# Side-chain swaps in a minibinder against a Hymenobacter DUF4625 protein

The binder covers a tyrosine-rich surface of β-strands and adjoining loops on its target, a DUF4625 domain-containing protein from Hymenobacter. All structures and binding outcomes here are computed predictions, not measurements.

Target sequence: MKRRILLSMGLSGLLSVSCQKEEESKEVFLRVKNTSSYQFDSVYVATPGGTHHYGSLRAGQNSAYSAFTEAYSYAYVRVVVNGQRLVWQPIDYVDPTPLQSGNYTYEVNVTDLATSQLSISLAKP

Starting binder, 64 residues: DLKEMLRKIVSELKKLFPYLYNEAVETQRNNPGDEDAEKLVDMYQSMMEPTFIAIVRLLRIIAQ

Backbone model:
């Protein structure tokens, strides 16, 4: 009797998972495109809505998407190129309007390796 | 008023932090192997994430 009750509870758990998918909140799915000629040995993105480690990313490649609860046309981005850590500096953003739900790509380039400079721009798929 | 004061704070953060970080990076490059210069760059890289988050939150307050 207890085993059959547990199996029934397990079935209810499966339905709860399905309900959670139907109740999915509005989310922003972000990926990174390496638009530079360098390999990124490590890619990290942070927004007010989350963080994600994308791992390595060859020149010209897109990463997989990751879900964030809040994002903007700009983000904190950190990459490693040939053992050198580069961080994007948020010097040009002016609009605090959150992105609407959907899929977006941060296009990340290396504008000056000697001074550890990146650039970031937002693209829709 | 409060929004104007917050705009000035955001403006100063956006000028000062990148300037200090770029100075630290240049100092490290001009002094290879200097442990203090390396630690300073690492410190700014670690602080840049919460600084960015703070700037975004202030800008949202200003926009209300």
């Amino acid at each position: 009797m207890k085993r059959r009750i547990l199996l029934s509870m397990g079935l209810s758990g499966l339905l709860s998972v399905s309900c959670q998918k139907e109740e999915e909140s509005k989310e922003v799915f972000l990926r990174v495109k390496n638009t530079s000629s360098y390999q990124f040995d490590s890619v990290y993105v942070a927004t007010p809505g989350g963080t994600h480690h994308y791992g390595s990313l060859r020149a010209g490649q897109n990463s997989a998407y990751s879900a964030f609860t809040e994002a903007y046309s700009y983000a904190y981005v950190r990459v490693v190129v040939n053992g050198q850590r580069l961080v994007w500096q948020p010097i040009d953003y002016v609009d605090p309007t959150p992105l609407q739900s959907g899929n977006y790509t941060y296009e990340v380039n290396v504008t000056d390796l000697a001074t550890s400079q990146l650039s970031i721009s937002l693209a829709k798929p | 008023d409060l929004k104007e004061m917050l705009r000035k704070i955001v403006s100063e953060l956006k000028k000062l932090f990148p300037y200090l970080y770029n100075e630290a990076v240049e100092t490290q490059r001009n002094n290879p192997g200097d442990e203090d210069a390396e630690k300073l760059v690492d410190m700014y890289q670690s602080m840049m994430e919460p600084t960015f988050i703070a700037i975004v939150r202030l800008l949202r307050i200003i926009a209300q």

The binder's second helix runs across the target from R85 and V87, over Y44 and Y76, to the loops bearing P48, Y72 and Y93. Its first helix meets target Q89 and A114. Each mutant is made from and compared with the reference, the best design so far, and its swaps carry forward only if it ranks higher.

## 1. E38D

The E38D swap is predicted to be neutral. Neither glutamate nor the shorter aspartate makes lasting contact with the target from this second-helix position. Binder F52 and I55 lose their packing against target Y93, at no evident cost.

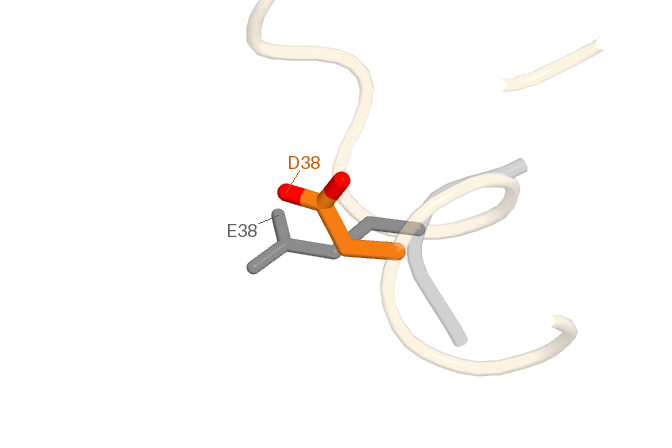
E38D, with no target residue near enough to draw; close-ups show the old side chain in gray, the new in orange and target residues in blue. Throughout, dashed lines are the polar contacts of just the one model drawn; the text goes by what most predictions agree on, which may be fewer bonds.

## 2. I53D and R60Q

Together, I53D and R60Q give a large predicted loss. In the reference, binder I53 rests against target T47 and P48, while binder R60 forms a salt bridge with E70, hydrogen-bonds to Y72 and lies against P98. The mutant cannot be placed reliably on the target. Burying a carboxylate and removing a salt bridge could each be costly, but their effects are not separated.

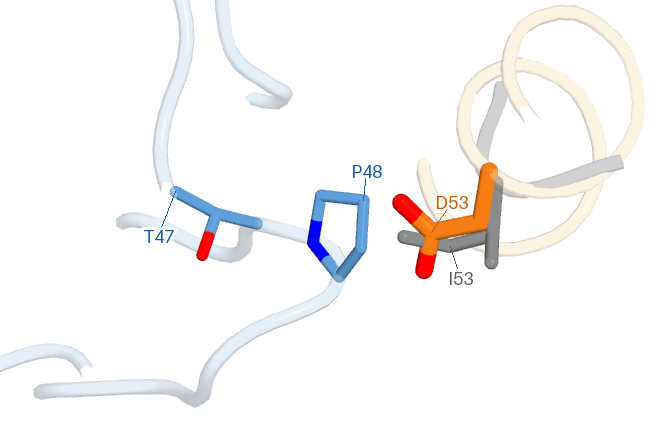
I53D beside target T47 and P48, with the mutant overlaid on the earlier design's pose.

## 3. K14R and E49K

The mutant carrying K14R and E49K ranks far lower. Binder K14, on the first helix, only grazes target I91 and Y93. Binder E49, on the second, hydrogen-bonds to Y44 and sits against A46 and Y76. Its charge reversal is the more drastic chemical change, but the mutant has no dependable bound structure to show which swap matters.

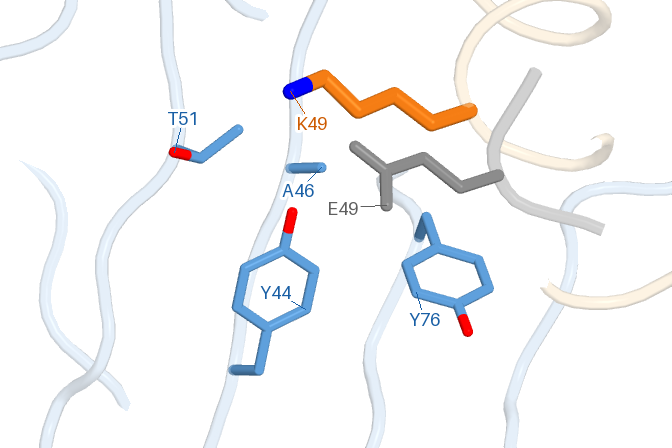
E49K with target Y44, A46, T51 and Y76.

## 4. E49D

E49D is predicted to be strongly deleterious, and the binder's placement becomes uncertain. Aspartate keeps the charge but is one methylene shorter, so it may be unable to reach the hydroxyl of target Y44 while covering A46 and Y76.

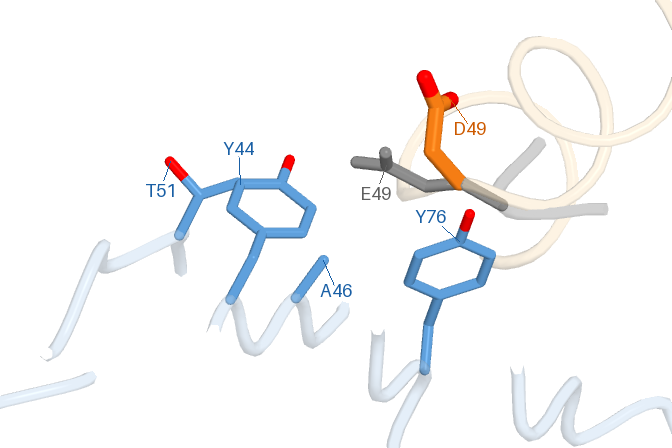
E49D among target Y44, A46, T51 and Y76.

## 5. E23Q

With E23Q, predicted binding is essentially unchanged. Neither the acid nor its neutral amide engages the target steadily from this first-helix site, which suggests that its charge matters little to the interface.

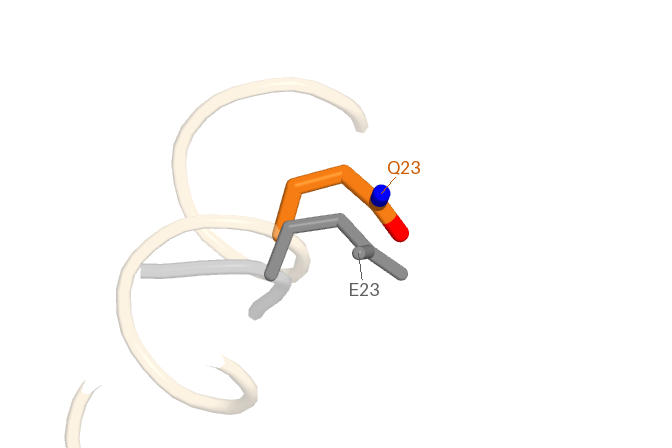
E23Q, with no target residue close enough to show.

## 6. I55L

I55L comes out behind in the prediction. The second-helix isoleucine leans on target Y93, whereas leucine holds no stable contact, and binder V56 also parts from that ring. The two side chains are isomers, so the position of the branch probably matters more than hydrophobicity.

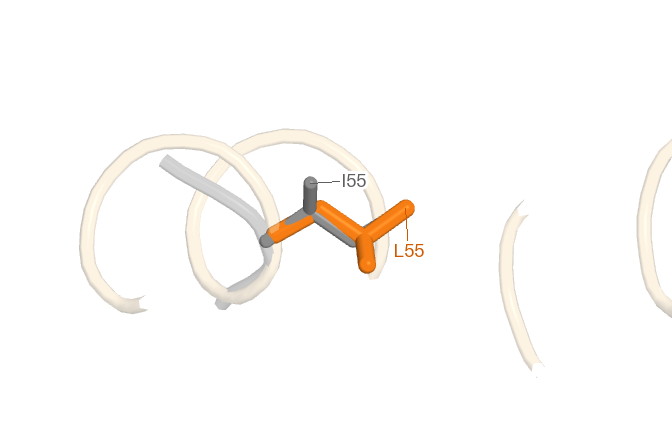
I55L, with the old binder overlaid on the new pose and no target residue near enough to draw.

## 7. Y21F

Predicted binding is weaker with Y21F. Removing the hydroxyl from this first-helix ring ends its packing against target Q89, and the backbone hydrogen bond between binder Q45 and target Y76 also goes. A polar tip may help seat the side chain, although the tyrosine shows no hydrogen bond to the target in this reference.

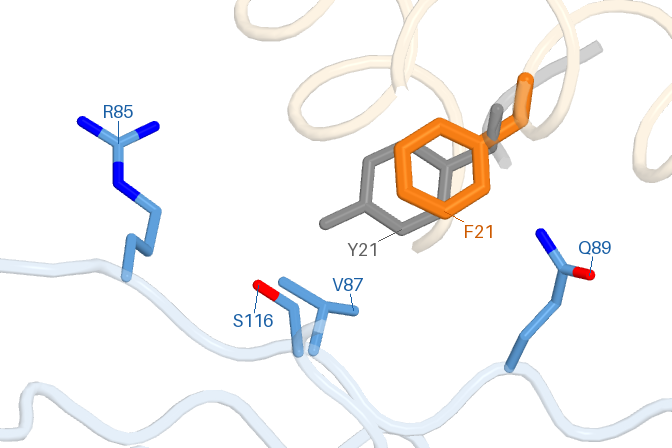
Y21F with target R85, V87, Q89 and S116.

## 8. I53F and I55V

Combining I53F with I55V produces a large predicted loss. No trustworthy pose remains to compare with the original contacts, binder I53 against target T47 and P48 and binder I55 against Y93. Phenylalanine may crowd the first site, valine may fall short of the second, or both.

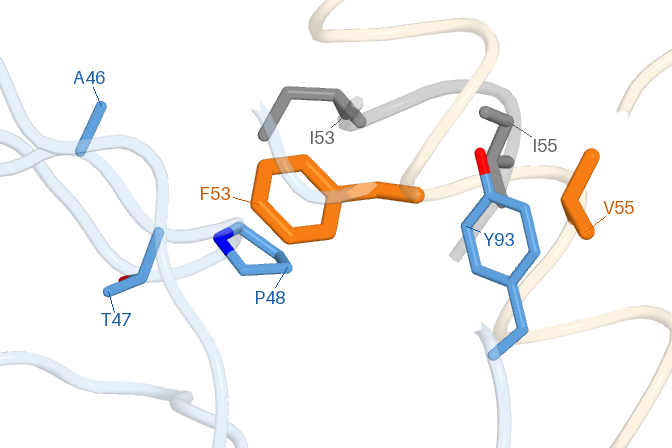
I53F and I55V with target A46, T47, P48 and Y93.

## 9. E49K

On its own, E49K ranks lower. Lysine still hydrogen-bonds to target Y44 and lies against A46 and Y76, but its packing with Y44 disappears, as does that of binder I53 with T47. The loss is milder than with aspartate, suggesting that reach counts for more than charge here. It is also milder than in mutant 3, implying that K14R adds to that pair's loss.

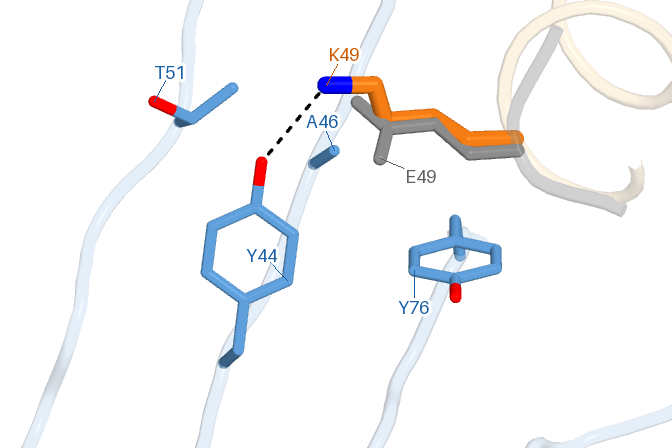
E49K beside target Y44, A46, T51 and Y76.

## 10. Y21K

Y21K brings a large predicted gain and becomes the reference. Lysine keeps the contact with target Q89 and adds hydrogen bonds to the backbone of V87 and S116, plausibly because its flexible chain can deliver an amine to exposed carbonyls. Binder F17 also settles against target Y76, Q89 and P90. These additions appear to outweigh losses at binder Q45, which gives up its hydrogen bonds to Y76 and R85 and its packing with V87.

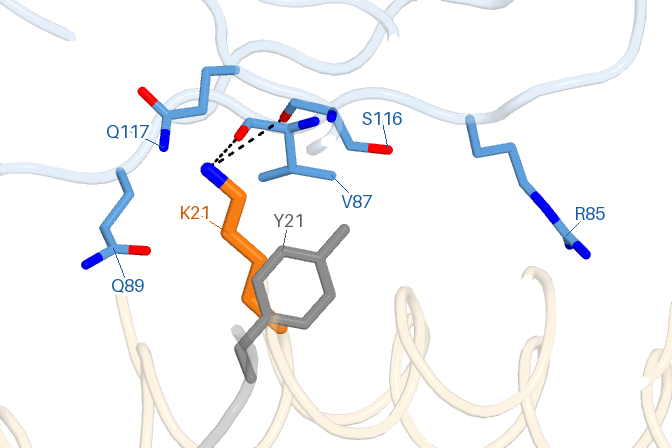
Y21K with target R85, V87, Q89, S116 and Q117.

## 11. F52Q

F52Q falls far behind the new reference in the prediction. The second-helix phenylalanine nestles among target Y74, A75, Y76, W88 and P90, whereas the glutamine mutant finds no well-defined binding position. A flexible, polar amide is probably a poor substitute for a flat ring in this largely aromatic site.

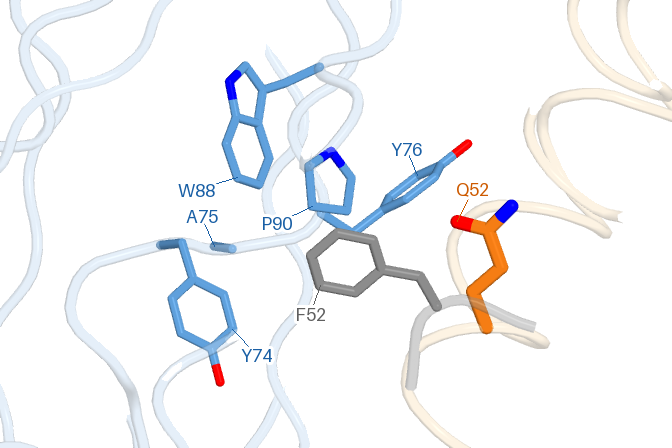
F52Q overlaid on the earlier design's pose, with target Y74, A75, Y76, W88 and P90.

## 12. R29H

R29H ranks about level with the reference and is not kept. The first-helix arginine hydrogen-bonds to the backbone of target A114, a link the shorter histidine lacks. Elsewhere, binder K14, F52 and I55 gain contact with target Y93, while binder F17 leaves P90 and F52 leaves W88. The hydrogen bond seems either dispensable or offset by this repacking.

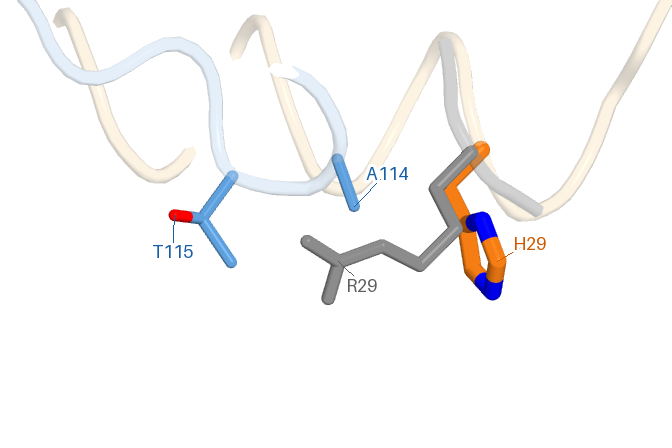
R29H near target A114 and T115.

## 13. Q28H

Predicted binding is much weaker with Q28H. The first-helix glutamine merely brushes target G83, yet the histidine mutant cannot be positioned with any certainty. The contacts do not explain so large an effect.

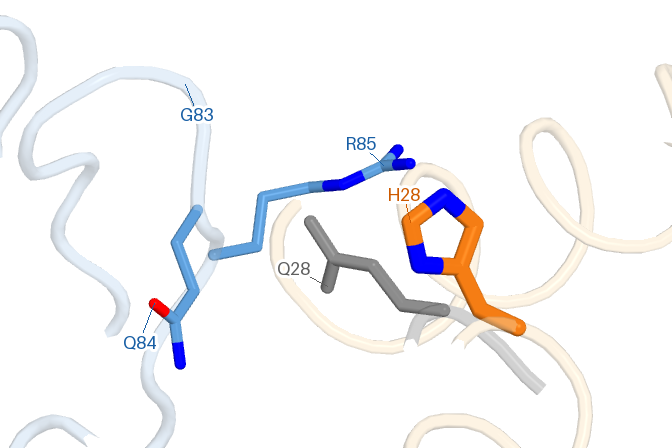
Q28H overlaid on the earlier design's pose, with target G83, Q84 and R85.

## 14. P18D

P18D is predicted to be beneficial and joins Y21K in the reference. Proline scarcely reaches target Q89, whereas aspartate hydrogen-bonds to it, as binder K21 now does too. Binder K14 and V25 gain packing against Y93 and T115, respectively, while the binder's contacts with W88 through F52, P90 through F17 and S116 through K21 lapse. A carboxylate suits the glutamine's amide, and removing proline may also relax the first helix.

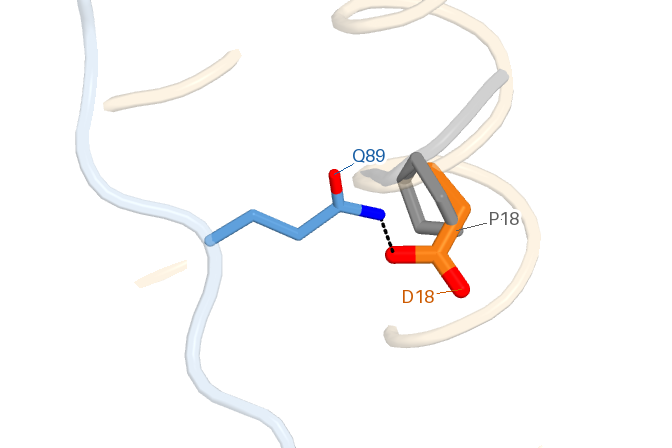
P18D beside target Q89.

## 15. E49P and V56L

The pair E49P and V56L ranks far lower. Proline retains only the contact with target Y76, losing Y44 and A46, while leucine covers P48, Y72 and Y74 just as valine does. Binder Q45 gains a hydrogen bond to R85, but the first helix loses contacts with Q89 and T115. Proline, which lacks a polar tip and can distort a helix, is the likelier cause, though neither swap is tested alone.

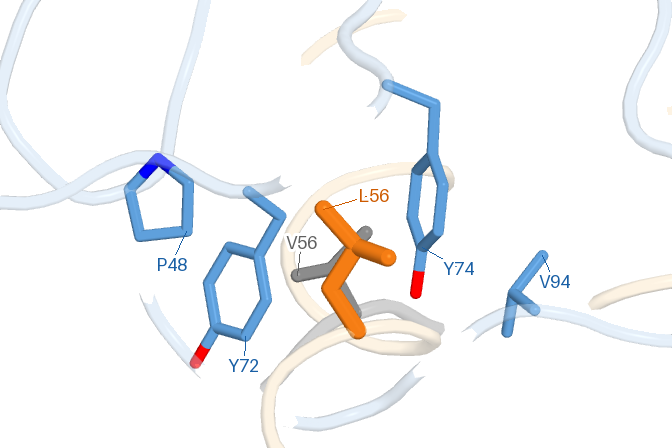
V56L with target P48, Y72, Y74 and V94.

## 16. E38P

E38P makes no appreciable difference to predicted binding, so the reference stands. In this background the glutamate lies against target R85, which proline only skims, and binder K21 picks up a hydrogen bond to Q117. Proline may be tolerated because this position is near the start of the second helix.

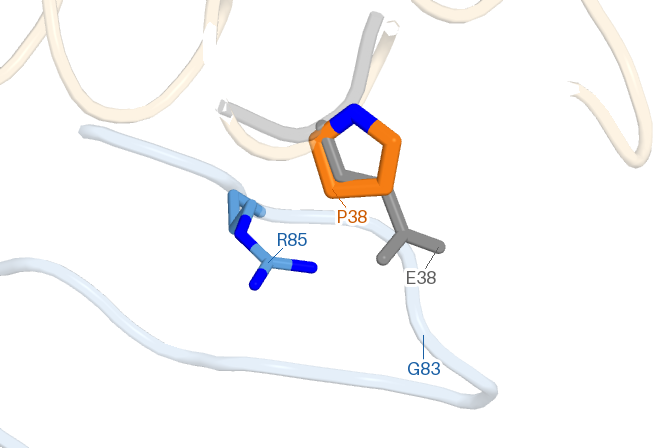
E38P near target G83 and R85.

## 17. E49A and F52W

A large predicted loss follows from E49A with F52W. Alanine touches target Y76 but neither Y44 nor A46. Tryptophan stays against Y74, A75 and Y76, trading P90 and Y93 for P48. The first helix loses its links to Y93, V87 and T115, although binder F17 and M48 find new packing. The missing hydrogen bond to Y44 and the bulkier ring could both contribute.

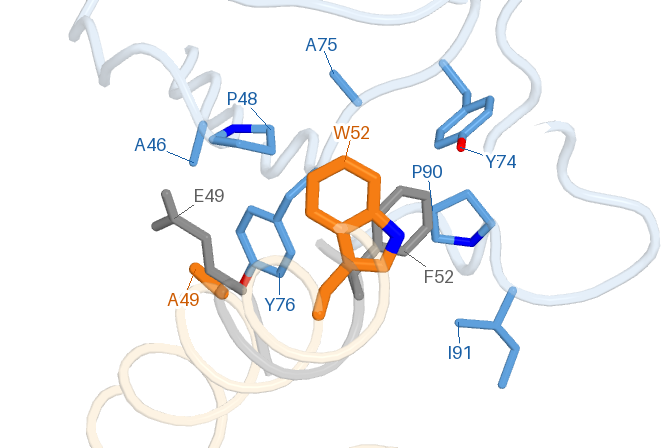
F52W and E49A with target A46, P48, Y74, A75, Y76, P90 and I91.

## 18. K21Y and E38D

K21Y with E38D comes out ahead in the prediction, and both swaps are kept. The restored tyrosine lies against target Q89 and hydrogen-bonds to the S116 backbone, replacing lysine's bonds to V87 and Q89. Aspartate keeps the packing against target R85 and adds a salt bridge to it. Binder F17 regains P90 and F52 regains W88, while V25 leaves T115.

Neither swap can take sole credit. Earlier, E38D is neutral and tyrosine ranks far below lysine, so their value appears to depend on each other or on the presence of binder D18.

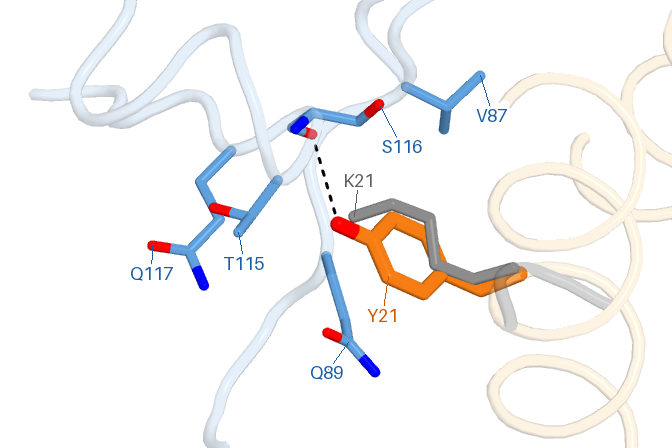
K21Y with target V87, Q89, T115, S116 and Q117.

## The final design and what the predictions favor

Mutant 18 is the best design overall, with much stronger predicted binding than the start and a confidently modelled interface. Because position 21 returns to tyrosine, its net swaps are P18D and E38D.

Final sequence: DLKEMLRKIVSELKKLFDYLYNEAVETQRNNPGDEDADKLVDMYQSMMEPTFIAIVRLLRIIAQ

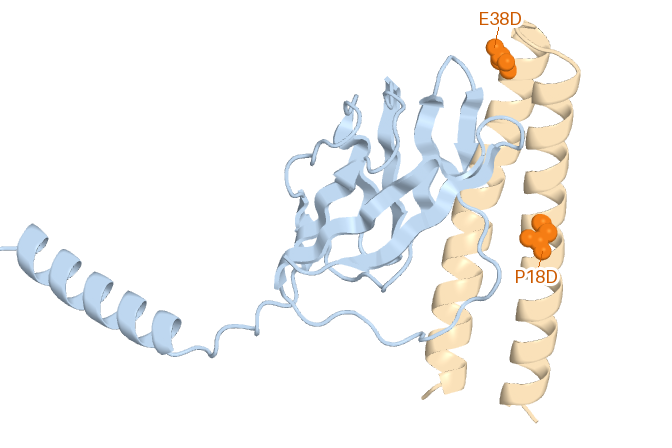
The final complex, with the target in pale blue, the binder in pale orange and side chains that differ from the start as orange spheres.

The predictions favor a second helix anchored by phenylalanine at binder position 52, among the target's aromatic rings, and glutamate at 49, long enough to reach target Y44. Isoleucine is preferred to leucine at 55, beside target Y93. Binder I53 and V56 supply compact hydrophobic packing around target P48, and binder R60 pairs with E70, though these positions are varied only in double mutants.

Around this core, polar partners are favored: aspartate at binder position 18 for target Q89, and a long hydrogen-bond donor at 21, lysine or tyrosine depending on context, for the backbone near V87 and S116. Binder D38 and D42 meet the basic patch of target R78 and R85. Binder Q28, which hydrogen-bonds to the R85 backbone in the final design, is preferred to histidine.

The predictions disfavor shortening or reversing the charge of binder E49, replacing F52 with a polar amide, and stripping the polar tip from position 21. Paired swaps also suggest avoiding charge or bulk at 53 and proline at 49.